Engineer: The site includes the phenylalanine at the very end of the target, a Mut7-C RNAse domain-containing protein from Roseivirga. The binder is an antibody Fv, numbered sequentially along each chain.

Target: MRCSSGKIQYDSQQLAEDALIDQHIYKGFAEHQGPQNVYECRDCGYWHMTSKNAERLPRLQEMIDSGEMRKKQQASQWERRF

Starting design: VH: EVQLQQSGAELVRPGALVKLSCKASGFILIEYDLHWVKQRPEQGLEWIGWIDPDTGDTIYDPRFRGKASITADTSSNTAYLQLSSLTSEDAAVYYCATRVKRGGISRNYWGQGTTLTVSA VL: DIQMTQSPSSLFASLGGKVTITCKASQDIDKYVAWFQHKPGKGPRLLIHYASTLAPGIPSRFSGSGSGRDYSFSISNLEPEDIATYYCLQLFTDPTFGGGTKLEIK

The predicted pose of the binder on its target:
């Protein structure tokens, strides 16, 4: 489902956050690449991801700081490559 | 059809060097990763290592560093496993394996295996 | 260096029966485990990946489950073609196979 802006619409904040984390794991983004947070869109009322001027989602930052994001990214690559 | 065709059985002497091949057909090797796996009847399957044929980057299990060398020749669509300083511990069946995406479906493929015998 | 402890090393079962094989990882592997079938003279065959997802074309009598360090693989309604050695493979770090389970059917 897509907003008139062309962005994917998420029914809730939690769904958007989960999708953001999954995208970082699957795409293997470096710390400063990809979407950094989510927001509620005033135009469509749904949630979107953003990489612009956003404070990083606390959950994403915690995973980066602990090394969990890098471990999950490596595991995702092995699972897809074998 | 996707296939990995491995070279034929080898009989070699201790201390020798051997190079095994794995030819890809039905897909372009440079676009995918490739693994090598060792199988001995009483030790089961052991992962040897991996190569990205596009970059030549490799990763090896620590038990195979200094023993195994993985290369790829993208022009011949073939990957290689070189084993040096052969001993009876190297006598095994060796497999190449990959995961190929076709029509939106990702499938795991293995070669038929190459038997290596080491004898004086 | 994740070790996978697979049990049992061998088992006998009856046609139409059910068997369960387990793997215990030396650390949490977050469901990054696959299960393979290996028959002599052939390359291994992927059955299950990501702990519980059937590989394409694999019948539903094969199943997998688990989380953390503890994982299980089951075959129900055993058929003669199921005579093989079965392996778990962890993919959380550099890949590591379990020791294997040889299944024989009476």
């Amino acid at each position: 489902m897509r907003c008139s802006s062309g962005k994917i619409q998420y029914d809730s904040q939690q769904l958007a956050e989960d999708a953001l984390i999954d995208q970082h794991i699957y795409k293997g983004f470096a710390e400063h690449q990809g979407p950094q947070n989510v927001y509620e869109c005033r135009d469509c009322g749904y949630w979107h991801m953003t990489s612009k001027n956003a404070e990083r989602l606390p959950r994403l930052q915690e995973m980066i700081d602990s090394g969990e994001m890098r471990k999950k990214q490596q595991a995702s690559q092995w699972e897809r490559r074998f | 059809e996707v296939q990995l065709q491995q070279s034929g059985a080898e009989l070699v002497r201790p201390g020798a060097l051997v190079k095994l091949s794995c030819k890809a057909s039905g897909f372009i090797l440079i676009e995918y990763d490739l693994h090598w796996v060792k199988q001995r009847p009483e030790q089961g399957l052991e992962w040897i290592g991996w190569i990205d044929p596009d970059t030549g980057d490799t990763i090896y299990d620590p038990r195979f560093r200094g023993k195994a060398s993985i290369t790829a020749d993208t022009s011949s669509n073939t990957a290689y496993l070189q084993l040096s300083s052969l001993t009876s511990e190297d006598a095994a069946v060796y497999y190449c394996a990959t995961r190929v995406k076709r029509g939106g479906i990702s499938r795991n493929y293995w070669g038929q295996g190459t038997t290596l015998t080491v004898s004086a | 260096d994740i070790q996978m402890t697979q049990s049992p090393s061998s088992l006998f079962a009856s046609l139409g029966g059910k068997v369960t094989i387990t793997c215990k990882a030396s650390q949490d592997i977050d469901k990054y485990v696959a299960w393979f079938q290996h028959k002599p003279g052939k390359g291994p065959r992927l059955l299950i990946h990501y702990a519980s997802t059937l590989a394409p074309g694999i019948p539903s009598r094969f199943s997998g489950s688990g989380s953390g360090r503890d994982y299980s693989f089951s075959i129900s309604n055993l058929e003669p073609e199921d005579i093989a050695t079965y392996y778990c493979l962890q993919l959380f770090t550099d890949p590591t196979f379990g020791g294997g389970t040889k299944l024989e059917i009476k």

Analyst: That is target F82, just beyond a helical stretch containing W78, E79 and R81. All structures and binding effects here are computed and would need experimental confirmation. Each step is compared with the reference, the best design so far.

Engineer: Take light-chain Y32->N/L91->Y/T93->K/D94->S. Y32 lies against target A75, S76 and E79, and L91 against W78, E79 and F82. T93 grazes W78, and D94 hydrogen-bonds to it. Will this variant bind worse?

Analyst: Yes, it is predicted to. No reliable pose emerges, and the four substitutions cannot be judged separately.

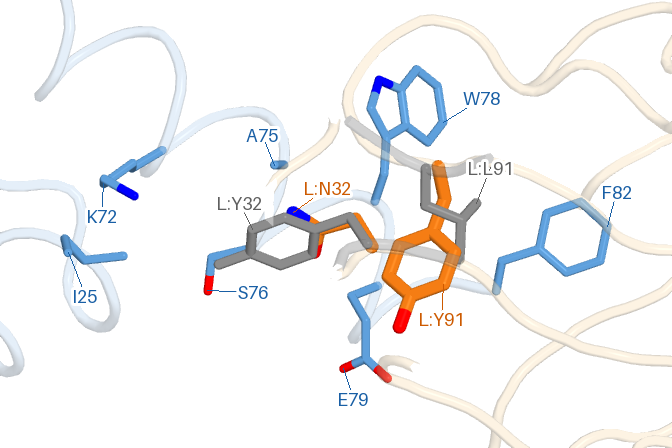
Light-chain L91->Y/Y32->N near target W78, E79 and F82, with old side chains gray, new ones orange and target residues blue. Here and below, any dashes link polar atoms that lie close in one sampled model; some don't hold up in repeat predictions, and the text doesn't count them.

Engineer: Heavy-chain I28, in CDR-H1, has no steady target contact. Characterise the outcome of I28->P.

Analyst: Essentially unchanged predicted binding. Proline makes no steady contact either, which probably explains it. The starting design remains the reference.

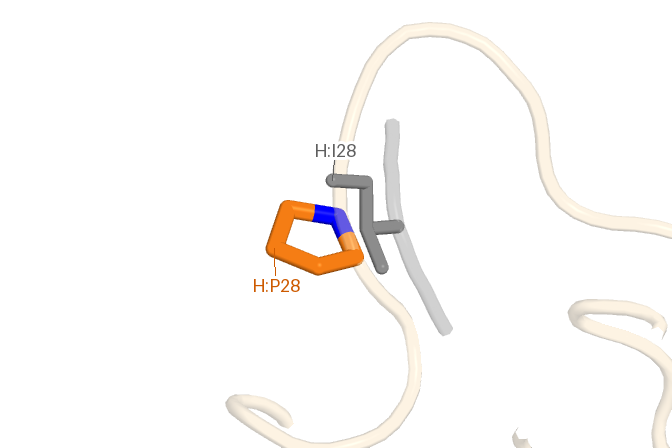
Heavy-chain I28->P, with no target residue near enough to draw.

Engineer: Heavy-chain H35 touches target W78 and F82 and hydrogen-bonds to the R81 backbone. How would H35->I change the interaction?

Analyst: It is predicted to strengthen it, and becomes the reference. Isoleucine touches only F82, which light-chain P95 now also reaches. A nonpolar neighbour may suit that ring, though with other contacts lost, the gain is not fully explained.

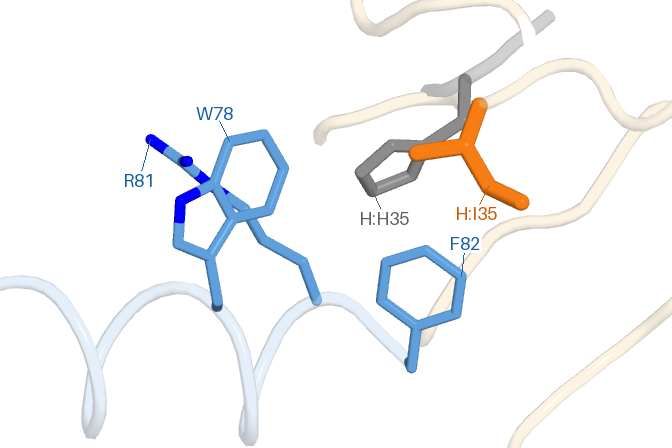
Heavy-chain H35->I beside target W78, R81 and F82.

Engineer: Light-chain Y32 covers target A75, S76 and E79, Y50 brushes E79, F92 meets A75, and P95 meets W78 and F82. Would I regret ordering Y32->V/Y50->D/F92->L/P95->G?

Analyst: Probably; predicted binding gets much worse, with no dependable pose. Removing three aromatic rings, loosening CDR-L3 and putting an acid near E79 could each contribute.

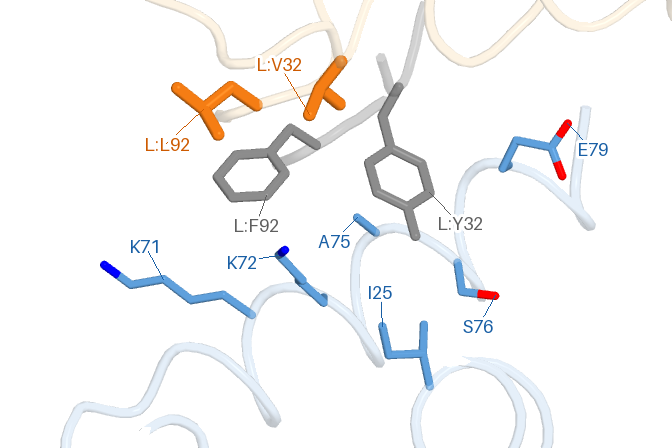
Light-chain Y32->V/F92->L near target K72, A75, S76 and E79.

Engineer: Heavy-chain R99 rests on target R80, R81 and F82, bonding to the F82 backbone, while light-chain Y50 only skims E79. For my report, what is the expected effect of R99->K/Y50->H?

Analyst: Expected to enhance binding, and both carry forward. K99 keeps the F82 contact and bond. H50 sits against E79 and hydrogen-bonds to it, also through backbone, while light-chain H49 loses its E79 bond. Better pairing with that glutamate is plausible, but neither substitution is isolated.

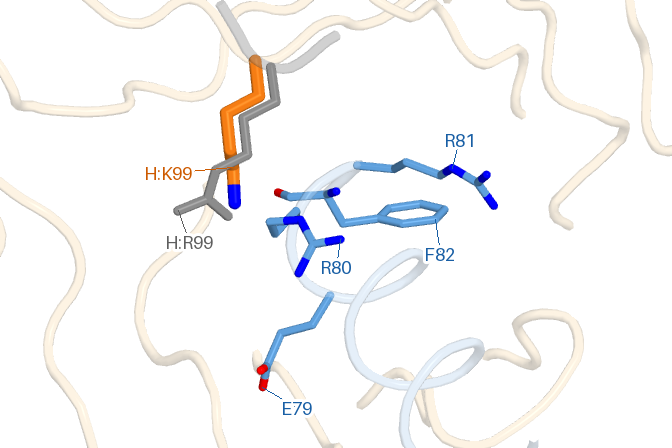
Heavy-chain R99->K beside target R80, R81 and F82.

Engineer: Light-chain L91, in CDR-L3, nestles among target W78, E79 and F82. Say whether L91->Y alone hurts or helps.

Analyst: It hurts predicted binding badly, leaving no trustworthy pose. Tyrosine is probably too bulky for that space, which may also have affected the first step.

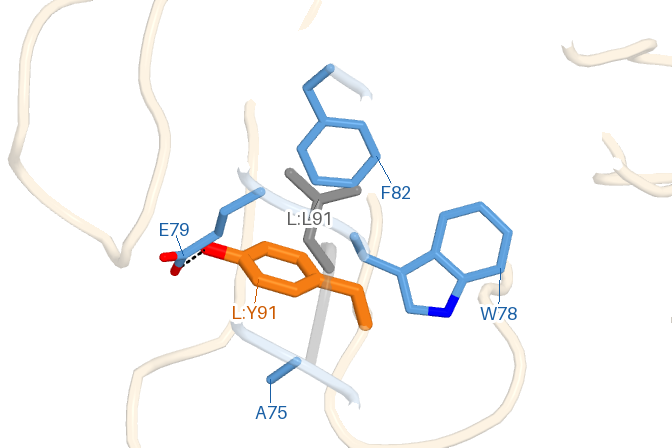
Light-chain L91->Y among target A75, W78, E79 and F82.

Engineer: Consider heavy-chain I35->H/D52->N/N108->L with light-chain D94->P. I35 touches target F82, N108 bonds to its backbone, D52 has no steady contact, and D94 grazes W78. Will this bind worse?

Analyst: No, better by prediction, and all four enter the reference. H35 recovers its W78 contact and R81 backbone bond, L108 lies against F82, and N52 and P94 make no steady contact. Leucine may give the terminal ring useful nonpolar cover. Since isoleucine is favored at 35 earlier, the returning histidine cannot simply take the credit.

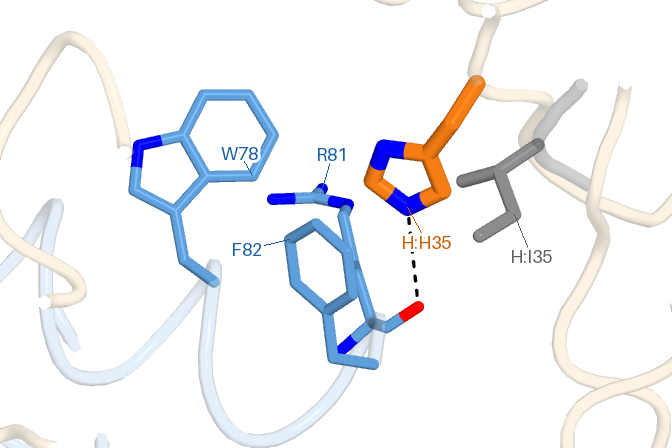
Heavy-chain I35->H beside target W78, R81 and F82.

Engineer: Heavy-chain I59 touches target W78. Heavy-chain K99 touches R81 and F82 and bonds to the R80 and F82 backbones. Characterise the outcome of I59->T/K99->M.

Analyst: Severely impaired binding is predicted. T59 lets go of W78, and M99 keeps its packing but loses both bonds. Methionine has no side-chain hydrogen-bond donor and threonine offers less nonpolar surface, so either could be responsible.

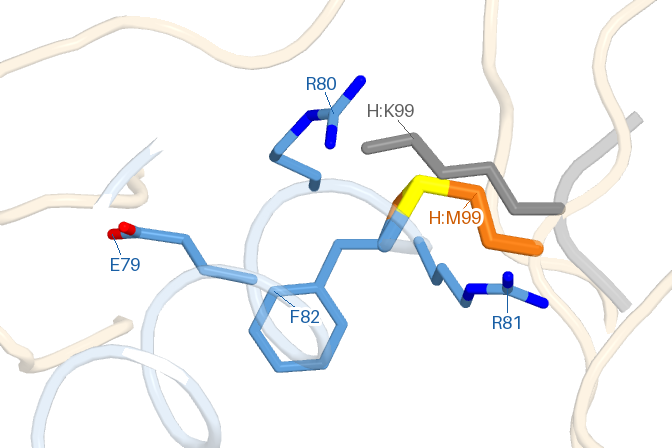
Heavy-chain K99->M beside target R80, R81 and F82.

Engineer: Heavy-chain D33 forms a salt bridge with target R81, while G103, in CDR-H3, has no steady contact. How would D33->S/G103->N change the interaction?

Analyst: It would strengthen it, by prediction, so this becomes the reference. S33 hardly reaches R81, N103 makes no steady contact, and K99 loses its R80 bond. The contacts don't explain the gain, but the salt bridge appears dispensable.

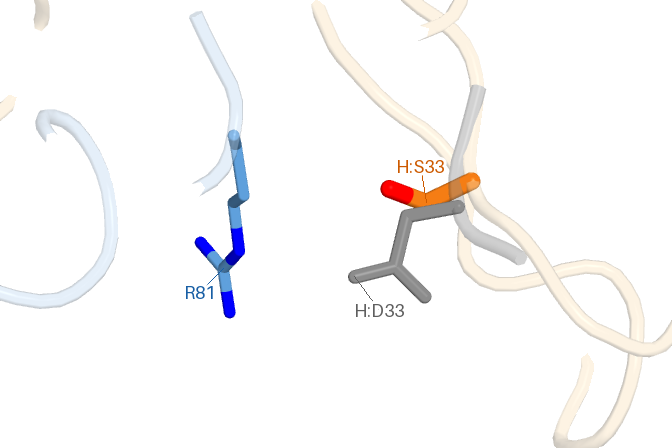
Heavy-chain D33->S beside target R81.

Engineer: Heavy-chain W50 presses on target W78 and R81, and light-chain F92 on K71, K72 and A75. Would I regret ordering W50->M/F92->L?

Analyst: Probably; modelled binding falls sharply. M50 keeps both partners, but L92 loses the lysines and only brushes A75 and W78. Broad rings may cover the helix better than aliphatic chains, though the blame cannot be divided.

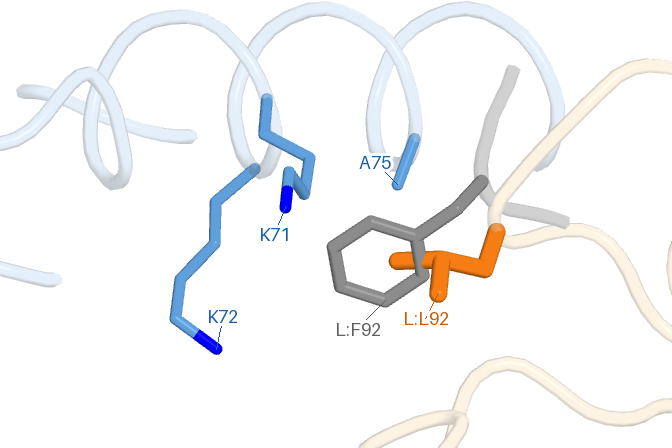
Light-chain F92->L near target K71, K72 and A75.

Engineer: Heavy-chain I59 contacts target W78, and light-chain T93 now hydrogen-bonds to Q74 and W78. Briefly, what is the expected effect of I59->W/T93->F?

Analyst: Expected to diminish binding greatly. Both new rings touch W78, and F93 also meets Q74, but the threonine's bonds vanish. Light-chain L91 and P95 lose W78 too, suggesting that added bulk disturbs its seating.

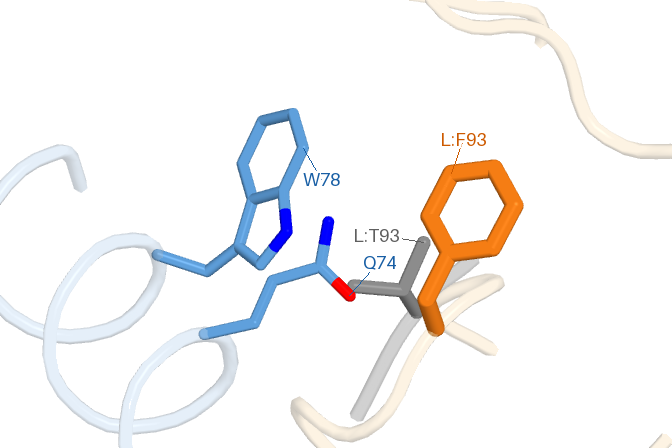
Light-chain T93->F beside target Q74 and W78.

Engineer: Light-chain Y32 spans target A75, S76 and E79, and framework L89 in that chain touches F82. Say whether Y32->S/L89->R hurts or helps.

Analyst: It hurts greatly in the prediction, and no convincing pose remains. Serine would uncover the helix, while arginine would push a long, charged chain into F82's nonpolar surroundings. Either might suffice.

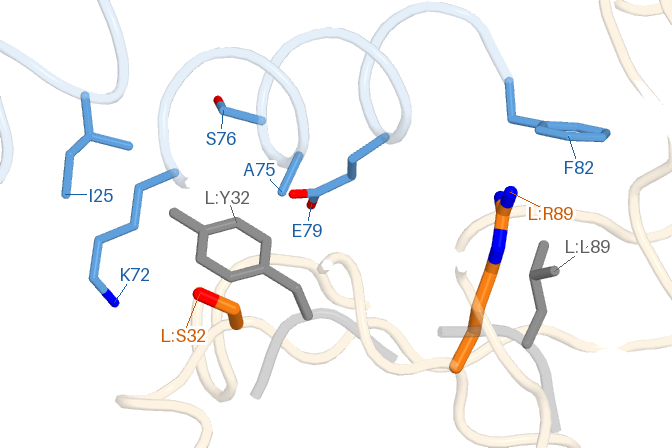
Light-chain Y32->S/L89->R near target A75, S76, E79 and F82.

Engineer: Take heavy-chain W50->F with light-chain Y32->F/L91->V/T93->D. W50 touches target W78 and R81, Y32 covers A75, S76 and E79, L91 meets W78, E79 and F82, and T93 bonds to Q74 and W78. Will this bind worse?

Analyst: Yes, far worse by prediction. F32 and V91 keep their partners, but F50 loses W78, and D93 trades its hydrogen bonds for a salt bridge with K71. A weaker hold on W78 is a plausible cause, though nothing isolates it.

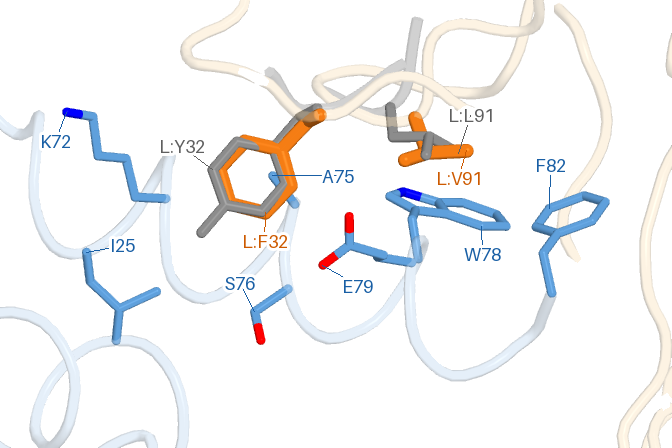
Light-chain Y32->F/L91->V near target A75, S76, W78, E79 and F82.

Engineer: Heavy-chain K99 lies along target R81 and F82, bonding to the F82 backbone. Characterise the outcome of K99->E.

Analyst: Heavily impaired predicted binding, without a reliable pose. Glutamate cannot donate that bond, and if the target really ends at F82, it could repel the terminal carboxylate. A need for a positive donor would also fit the methionine result.

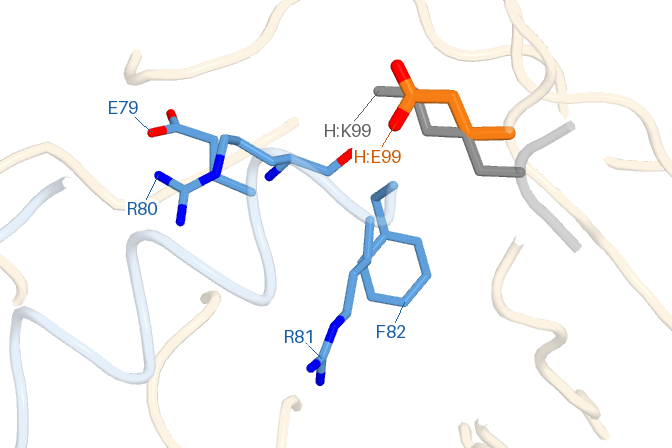
Heavy-chain K99->E beside target E79, R80, R81 and F82.

Engineer: Consider heavy-chain I28->P/K99->R with light-chain H50->Y/T93->S. I28 has no steady contact, K99 holds target R81 and F82, H50 bonds to E79, and T93 to Q74 and W78. How would this change the interaction?

Analyst: It is predicted to weaken it greatly, with no credible pose. It undoes the favorable K99 and H50 pair, which may contribute. Yet the starting design accommodates R99 and Y50, so the altered surroundings or S93 may matter too.

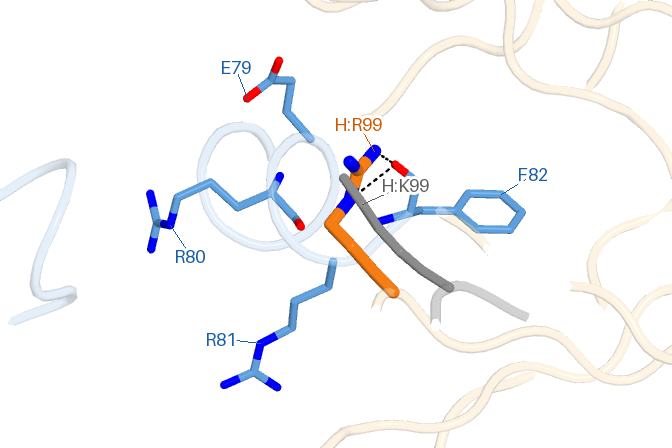
Heavy-chain K99->R beside target E79, R80, R81 and F82.

Engineer: Which design comes out best overall?

Analyst: The reference from the ninth step, with a confidently modelled interface and far better predicted binding than the start. It carries heavy-chain D33->S/D52->N/R99->K/G103->N/N108->L and light-chain Y50->H/D94->P.

Final design: VH: EVQLQQSGAELVRPGALVKLSCKASGFILIEYSLHWVKQRPEQGLEWIGWINPDTGDTIYDPRFRGKASITADTSSNTAYLQLSSLTSEDAAVYYCATKVKRNGISRLYWGQGTTLTVSA VL: DIQMTQSPSSLFASLGGKVTITCKASQDIDKYVAWFQHKPGKGPRLLIHHASTLAPGIPSRFSGSGSGRDYSFSISNLEPEDIATYYCLQLFTPPTFGGGTKLEIK

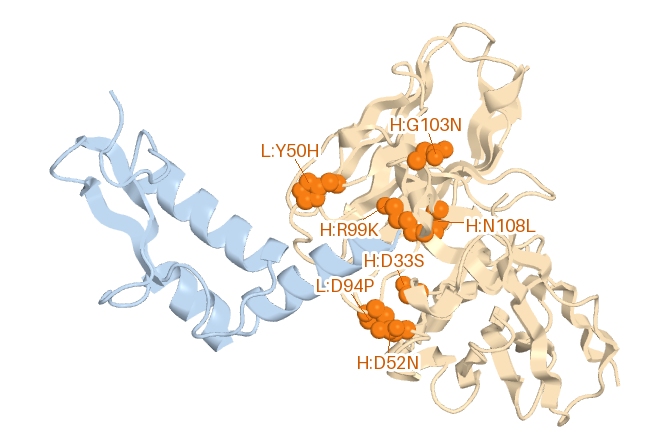
The final complex, with the target pale blue, the binder pale orange and side chains that differ from the start as orange spheres.

Engineer: So what does this target want from a binder?

Analyst: The predictions favor a close, mostly nonpolar fit around target W78 and F82. Heavy-chain W47, W50 and I59 hold W78, heavy-chain L108 and light-chain F36 and L89 surround F82, and light-chain L91 and P95 touch both. So does heavy-chain H35, though isoleucine can also serve there. Along the helix, they favor aromatic rings at light-chain 32 and 92.

The favored polar partners are lysine at heavy-chain 99 for the F82 backbone, histidine at light-chain 50 for E79, and threonine at light-chain 93 for Q74 and W78. Light-chain D30 pairs with K72 but is never varied, and R81 seems not to need an acidic partner.

The clearest things to avoid are tyrosine at light-chain 91 and glutamate at heavy-chain 99, each predicted to be very damaging alone. Shrinking the contacting aromatics, crowding W78 or placing arginine at light-chain 89 also looks unfavorable, though that evidence comes only from combined substitutions.